# Editing a nanobody against a Shewanella CesT-family chaperone

Target, a Shewanella protein of the Tir chaperone (CesT) family: MKNKKFTLLMMEFTQLVQGSSLLLDENHALLCDFDEMSCRIEDGVRVGLNDSILIMISMGGGPFQSEVALRINADFSLSSDGYIAQFQSEEYFFVRGIPLPEHPQALLKTLSNTLDIAKTLKQELSLHVAN

Starting nanobody (VHH): QVQLQESGGGLVQAGGSLRLSCAVSGITPGDYDAYWYRQAPGKQRELVAIITLSGFKWYADSAKGRFTISRDNTKNTVYLQMDNLKPEDTAVYYCNAASGDDFYWGQGTQVTVSS

The two are predicted to dock like this:
Amino acid sequence: MKNKKFTLLMMEFTQLVQGSSLLLDENHALLCDFDEMSCRIEDGVRVGLNDSILIMISMGGGPFQSEVALRINADFSLSSDGYIAQFQSEEYFFVRGIPLPEHPQALLKTLSNTLDIAKTLKQELSLHVAN
Amino acid sequence: QVQLQESGGGLVQAGGSLRLSCAVSGITPGDYDAYWYRQAPGKQRELVAIITLSGFKWYADSAKGRFTISRDNTKNTVYLQMDNLKPEDTAVYYCNAASGDDFYWGQGTQVTVSS
Repeated sequence: MKNKKFTLLMMEFTQLVQGSSLLLDENHALLCDFDEMSCRIEDGVRVGLNDSILIMISMGGGPFQSEVALRINADFSLSSDGYIAQFQSEEYFFVRGIPLPEHPQALLKTLSNTLDIAKTLKQELSLHVAN
Repeated sequence: QVQLQESGGGLVQAGGSLRLSCAVSGITPGDYDAYWYRQAPGKQRELVAIITLSGFKWYADSAKGRFTISRDNTKNTVYLQMDNLKPEDTAVYYCNAASGDDFYWGQGTQVTVSS
């Protein structure tokens, strides 16, 4: 069964936050831009996380050092409950898995907090860039 | 004992300006994210603007370039400057603060833009 709770939340969120930069893709993930920071929100079920969502904020392709990212991930005062990752590209993401929010305003609050953290981590990565 | 009180609404001609204020009490200044929402008759409530703890700002497409959100921590007040107002901006405007796991809402202030 498709996750109706996730789909409904994404629909309600797009009604709350109206704009041309909000798209649901063919897998029902939400693609959005907030102040030029690209984000992707998807159902955690795809990666085995029940009743959860994944929020992924792009921090760009570098030049960042993966060793610094690993140290940031271990520092809870910096990364909170998320982590920096690379997937199939050289692009770095801040990734956070959270329980499925109960309503679109709760999603917005969590997204706003996640964007602030990602912005801080991008700045921290930039301070340690090898030339 | 958290209270949010909006003010500054009213009747204005199209093309005019208004500044909304949201006086916040019961939350430490600068210790909350602030949002402006609006709801027109017969429509769903929609997000207009965000200002976060770190000063990140965001605006809905309908507001971008015309509205400016700001915060004055010495007065514990959040503002929405609305310029070049259009009749479609007519709505009740609500201030919202998010602190910790809690959400706090004001009572709303009416903005009416006449042609």

The site spans a mostly helical stretch of the target from Gln105 to Thr120, a patch around Leu16 and Val17, and a strand bearing Phe34. Residues are numbered sequentially along each chain, without an antibody scheme. All structures and outcomes here are computed from models of the interface, not measured.

Every edit is in the binder. Each variant is compared with the parent sequence, the best design up to that point.

## p.Phe56Asn

Phe56, in CDR2, rests against target Leu115. The variant comes out ahead in the prediction and becomes the parent sequence. Asn56 hydrogen-bonds to target Asp116 and lies against Lys119, so its amide may suit these charged neighbors better than the ring does. Binder Asn96 also gains a hydrogen bond to target Gln105.

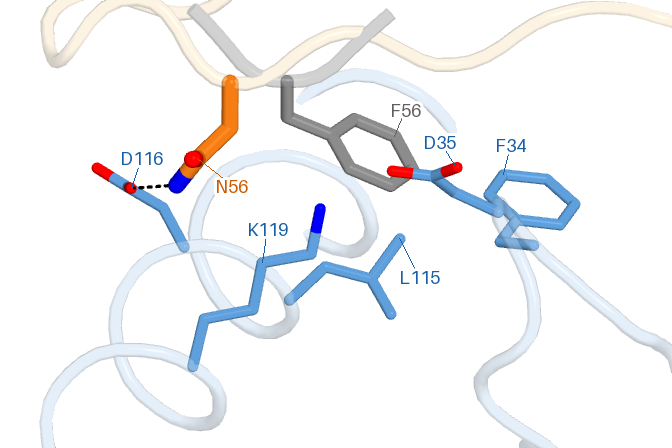
The p.Phe56Asn edit near target Leu115, Asp116 and Lys119, with the old side chain gray, the new one orange and target residues blue. These views use one predicted model apiece and draw its polar contacts as dashes; the text goes by what most predictions agree on, which may be fewer bonds.

## p.Tyr35Asp and p.Asn96Gln

Tyr35 in CDR1 contacts target Leu108, while Asn96 in CDR3 bonds to Gln105. Predicted binding is far weaker, and no reliable pose emerges. An acid is probably a poor neighbor for leucine, though either edit could be responsible.

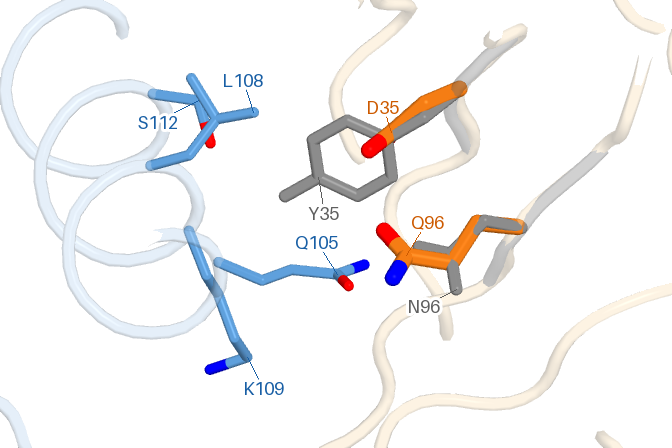
Edits p.Tyr35Asp and p.Asn96Gln beside target Gln105 and Leu108.

## p.Tyr35Arg

Here the ring against target Leu108 is replaced on its own. The variant scores far below the parent sequence and cannot be placed with confidence. This nonpolar spot likely prefers a ring to a charged group.

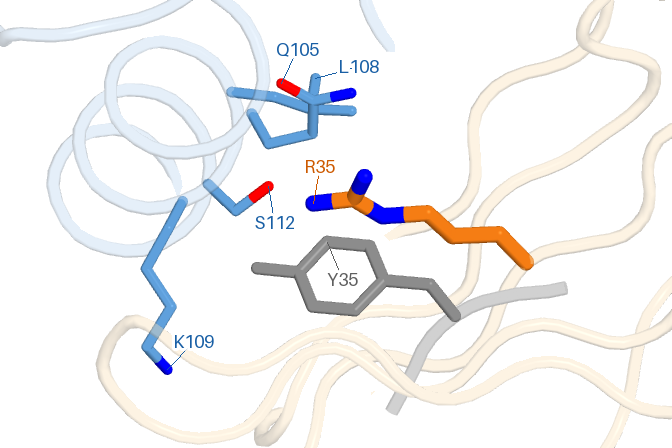
The p.Tyr35Arg edit near target Leu108, Lys109 and Ser112.

## p.Gly100Pro and p.Phe103Ser

In CDR3, the Gly100 backbone hydrogen-bonds to target Lys109, and Phe103 covers target His103, Gln105 and Lys109. The predicted effect is strongly negative, leaving the pose uncertain. Proline restricts the backbone and serine removes a broad contact surface, so either might unseat the loop.

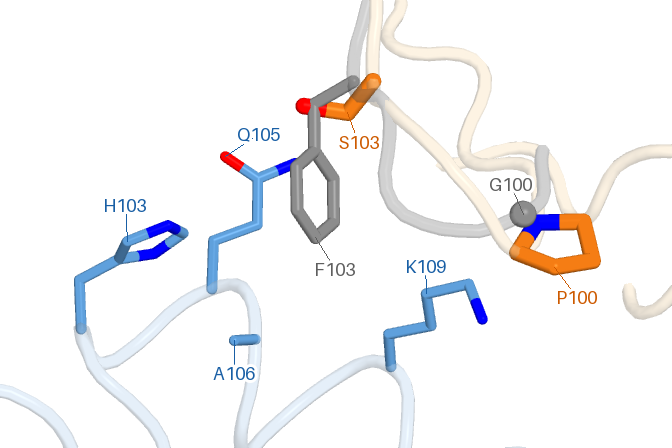
Edits p.Gly100Pro and p.Phe103Ser with target His103, Gln105 and Lys109.

## p.Thr52Val

Thr52 in CDR2 sits against target Asp116. The variant falls far behind in the prediction, with no dependable pose. Valine has nearly the same shape but a methyl in place of the hydroxyl, suggesting that polarity matters beside this acid.

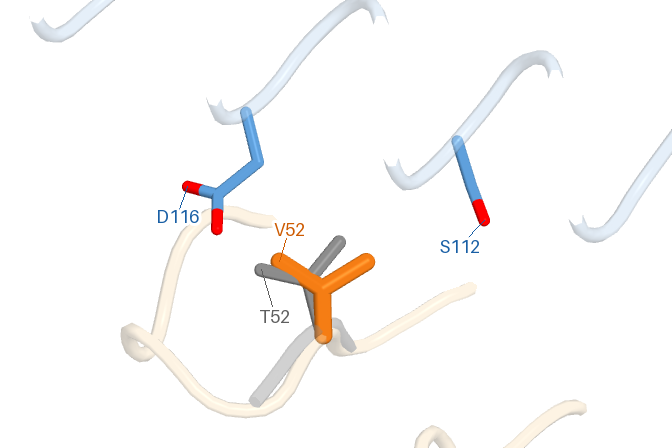
The p.Thr52Val edit beside target Ser112 and Asp116.

## p.Asn96Leu

Leucine replaces the amide that bonds to target Gln105. Predicted binding is weaker. Leu96 finds no steady partner, and the pose shifts: binder Thr52 gains a hydrogen bond to target Ser112, but framework residues Tyr37 and Leu47 lose contacts with target Leu16. The amide may help hold this parent in position.

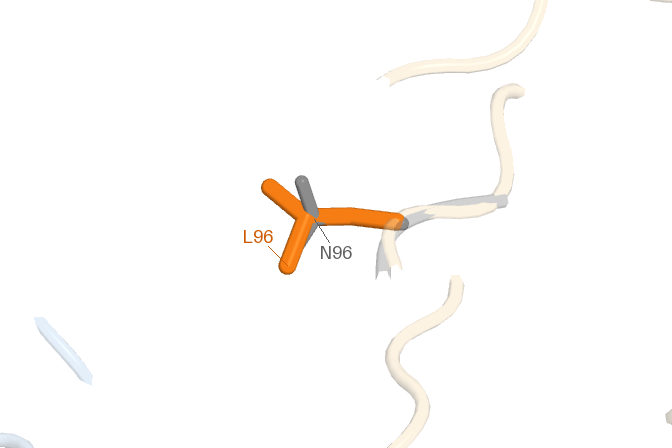
A close-up of p.Asn96Leu, with no target residues drawn.

## p.Ala98Ser and p.Phe103Ser

Both original CDR3 residues lean on target Lys109, and Phe103 also reaches His103 and Gln105. The variant scores well below the parent sequence and has no trustworthy pose. The serines plausibly offer too little nonpolar surface to the lysine's carbon chain.

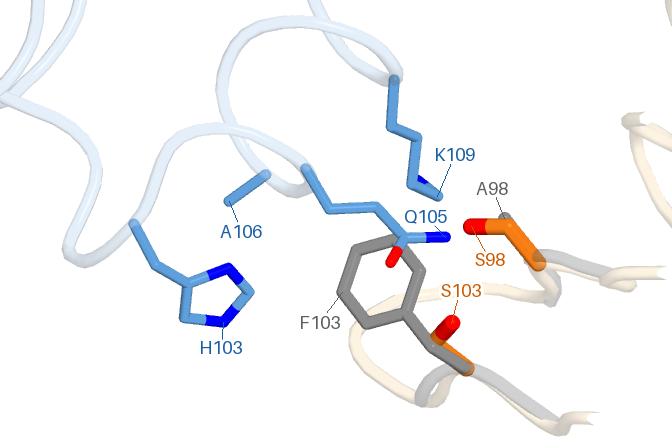
Edits p.Ala98Ser and p.Phe103Ser around target Gln105 and Lys109.

## p.Trp58Ser and p.Phe103Gln

Trp58 in CDR2 lies on target Phe34 and Asp35, while Phe103 covers the region around Gln105. The predicted effect is sharply negative, and placement becomes unreliable. Two aromatic contacts are removed together, so their costs cannot be separated.

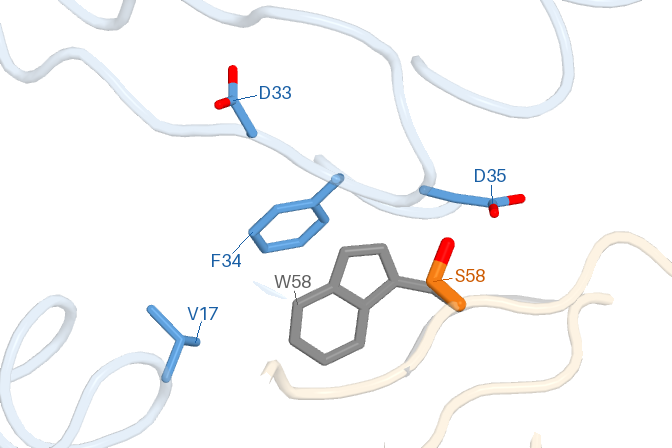
The p.Trp58Ser edit near target Val17, Phe34 and Asp35.

## p.Asn56Lys and p.Lys57Asn

Asn56 bonds to target Asp116 and touches Lys119, whereas neighboring Lys57 only grazes target Asp35. Predicted binding is much weaker, without a settled pose. Lys56 might be repelled by target Lys119, and removing Lys57 might sacrifice attraction to Asp35.

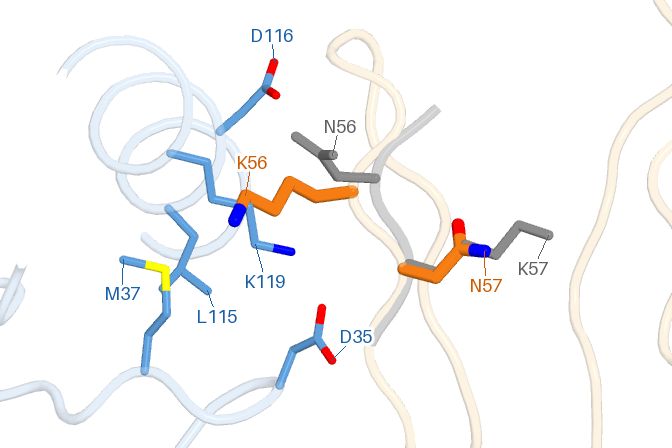
Edits p.Asn56Lys and p.Lys57Asn near target Asp35, Asp116 and Lys119.

## p.Ala98Glu and p.Phe103Leu

Ala98 and Phe103 share contact with target Lys109. The variant comes out far behind in the prediction, and its pose is unresolved. Glutamate could in principle pair with the lysine, but it may not fit here, or leucine may substitute poorly for the flat ring.

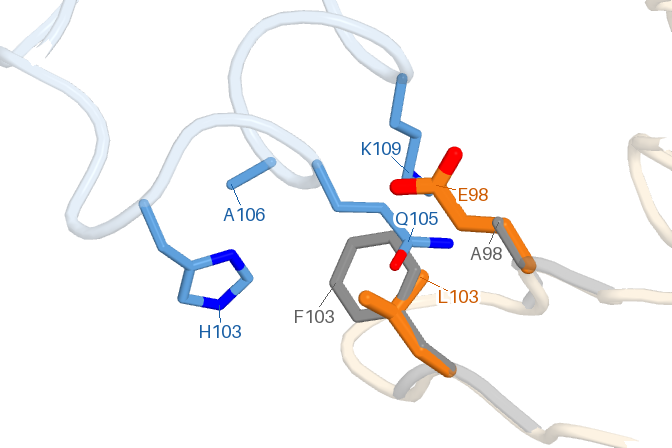
Edits p.Ala98Glu and p.Phe103Leu with target His103, Gln105 and Lys109.

## p.Asn96Asp

The amide bonded to target Gln105 becomes an acid of similar size. This variant scores far below the parent sequence, with no convincing pose. Aspartate adds charge and, like leucine, lacks a side-chain hydrogen-bond donor, which may explain why neither replaces asparagine well.

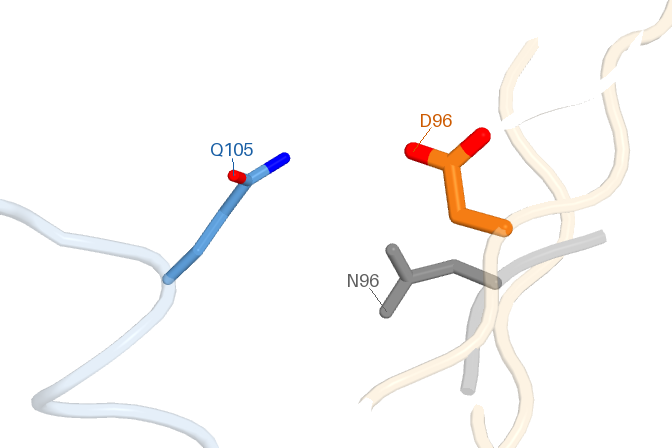
The p.Asn96Asp edit next to target Gln105.

## p.Asp33Trp and p.Leu53Ile

Binder Asp33 in CDR1 only brushes target Lys109, Ser112 and Asn113, and Leu53 in CDR2 has no lasting contact. Predicted binding is stronger, and both edits enter the parent sequence.

Trp33 spreads over those three helix residues and hydrogen-bonds to target Asp116, as do the backbones of binder Ile53 and Ser54. Trading an acid near Asp116 for a large ring with a hydrogen-bond donor plausibly helps, although neither edit is tested alone. Binder Asn96 loses its bond to Gln105, so that bond is not always needed.

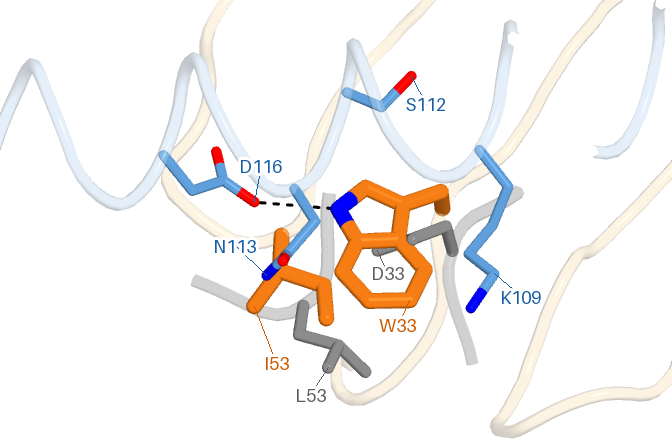
Edits p.Asp33Trp and p.Leu53Ile along target Lys109, Ser112, Asn113 and Asp116.

## p.Ser54Val and p.Asp101Phe

Ser54 hydrogen-bonds to target Asp116 through its side chain, and to Asp116 and Lys119 through its backbone. Asp101 in CDR3 skims target Lys109. The predicted effect is strongly negative.

Val54 still touches Asp116 and Lys119 but makes none of those bonds, and Phe101 finds no steady partner. Valine's branching close to the backbone may disturb the loop, or losing the acid near Lys109 may be costly.

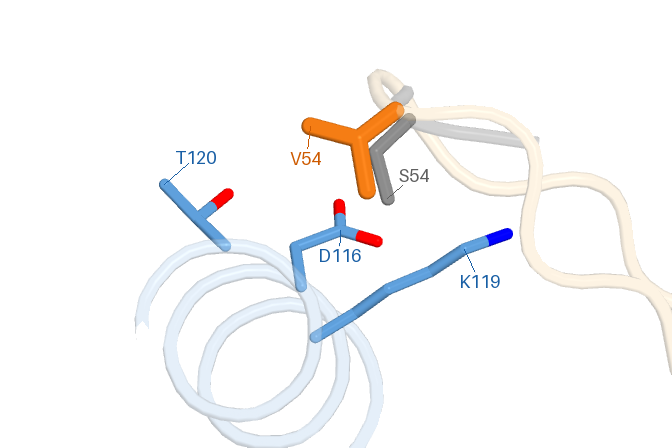
The p.Ser54Val edit beside target Asp116, Lys119 and Thr120.

## p.Ser54Leu and p.Asn56Ile

Both original side chains hydrogen-bond to target Asp116, and Asn56 also bonds to the Leu115 backbone. The variant comes out far ahead in the prediction and becomes the parent sequence.

Unlike Val54, Leu54 keeps the backbone bonds to Asp116 and Lys119 while nestling against both. Ile56 covers target Leu115 and Lys119, and the binder's Lys57 backbone gains a bond to target Asp35. Added nonpolar contact over preserved backbone bonding probably outweighs the lost side-chain bonds, with the credit belonging to the pair.

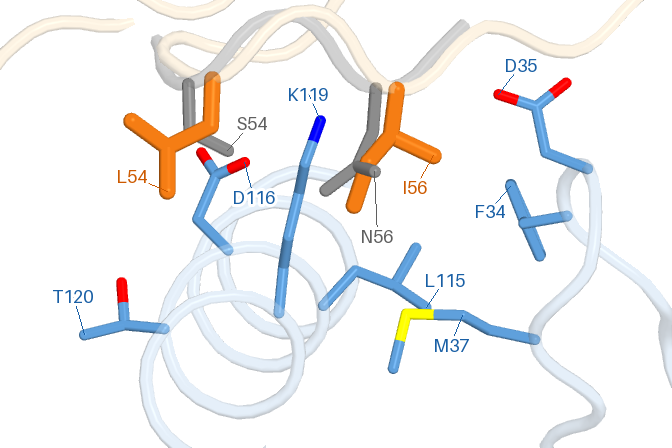
Edits p.Ser54Leu and p.Asn56Ile near target Leu115, Asp116 and Lys119.

## p.Tyr35Phe and p.Ile56Val

Tyr35 now bonds to target Ser112 as well as touching Leu108, and Ile56 rests on Leu115 and Lys119. The variant scores below the parent sequence. Phe35 keeps the Leu108 contact but loses the hydrogen bond, while Val56 retains its partners and adds target Met37. The missing hydroxyl is a likely cause, though the smaller valine may contribute.

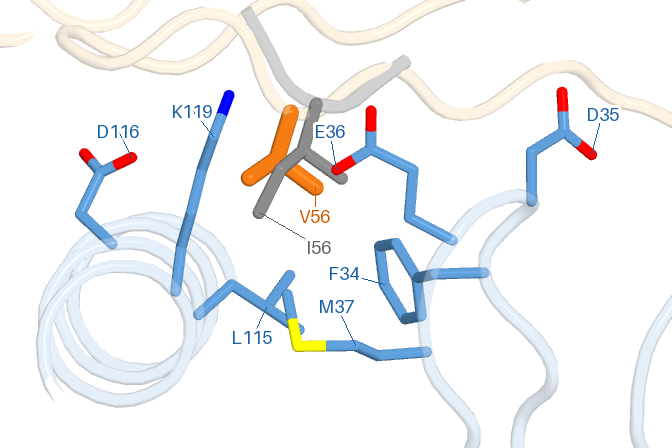
The p.Ile56Val edit near target Met37, Leu115 and Lys119.

## p.Gly55Arg and p.Trp58Val

Gly55 in CDR2 makes only glancing contact with target Asp35 and Asp116, while Trp58 lies across Val17 and Phe34. Predicted binding is far weaker, and no credible pose remains. Valine may leave the hydrophobic patch underfilled, or the loop may need glycine's flexibility.

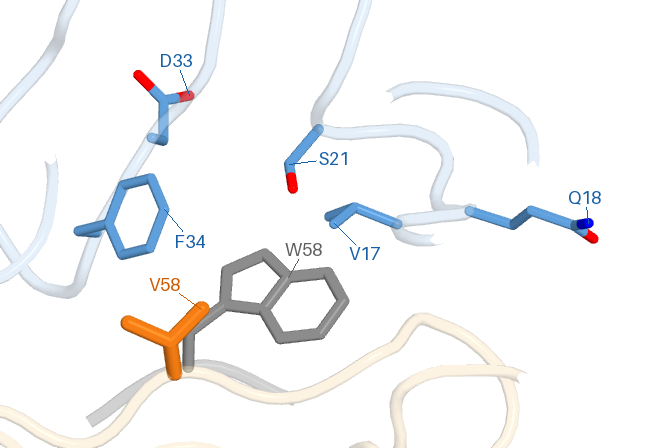
The p.Trp58Val edit near target Val17 and Phe34.

## The resulting design

The best design combines p.Asp33Trp, p.Leu53Ile, p.Ser54Leu and p.Phe56Ile. It scores far above the start, with a confidently predicted interface.

Final sequence: QVQLQESGGGLVQAGGSLRLSCAVSGITPGDYWAYWYRQAPGKQRELVAIITILGIKWYADSAKGRFTISRDNTKNTVYLQMDNLKPEDTAVYYCNAASGDDFYWGQGTQVTVSS

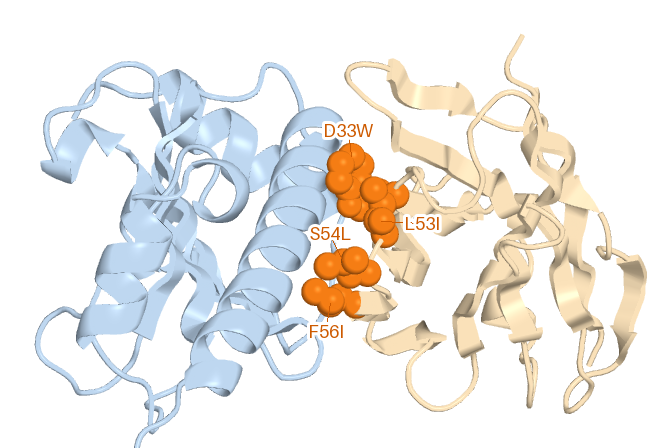
The final complex, with the target pale blue, the binder pale orange and side chains that differ from the start as orange spheres.

## What this target wants from a binder

The predictions favor surrounding target Asp116 with hydrogen bonds from binder Trp33, Thr52 and the backbone at positions 53 and 54. Beside these, they favor leucine at 54 paired with isoleucine at 56, covering target Leu115 and Lys119.

Aromatic residues appear to carry much of the remaining interface: binder Tyr35 on target Leu108 and Ser112, Trp58 on Val17 and Phe34, and Phe103 around Gln105 and Lys109. Binder Ala98 and Gly100 also meet Lys109. In the framework, Tyr37 and Leu47 hold target Leu16 and Asp61 bonds to Ser20, though these three are never varied.

The models argue against a charge at binder position 35, removing the hydroxyl at 52, and leucine or aspartate at 96. Shrinking Trp58 or Phe103 also looks unfavorable, but that evidence comes only from paired edits.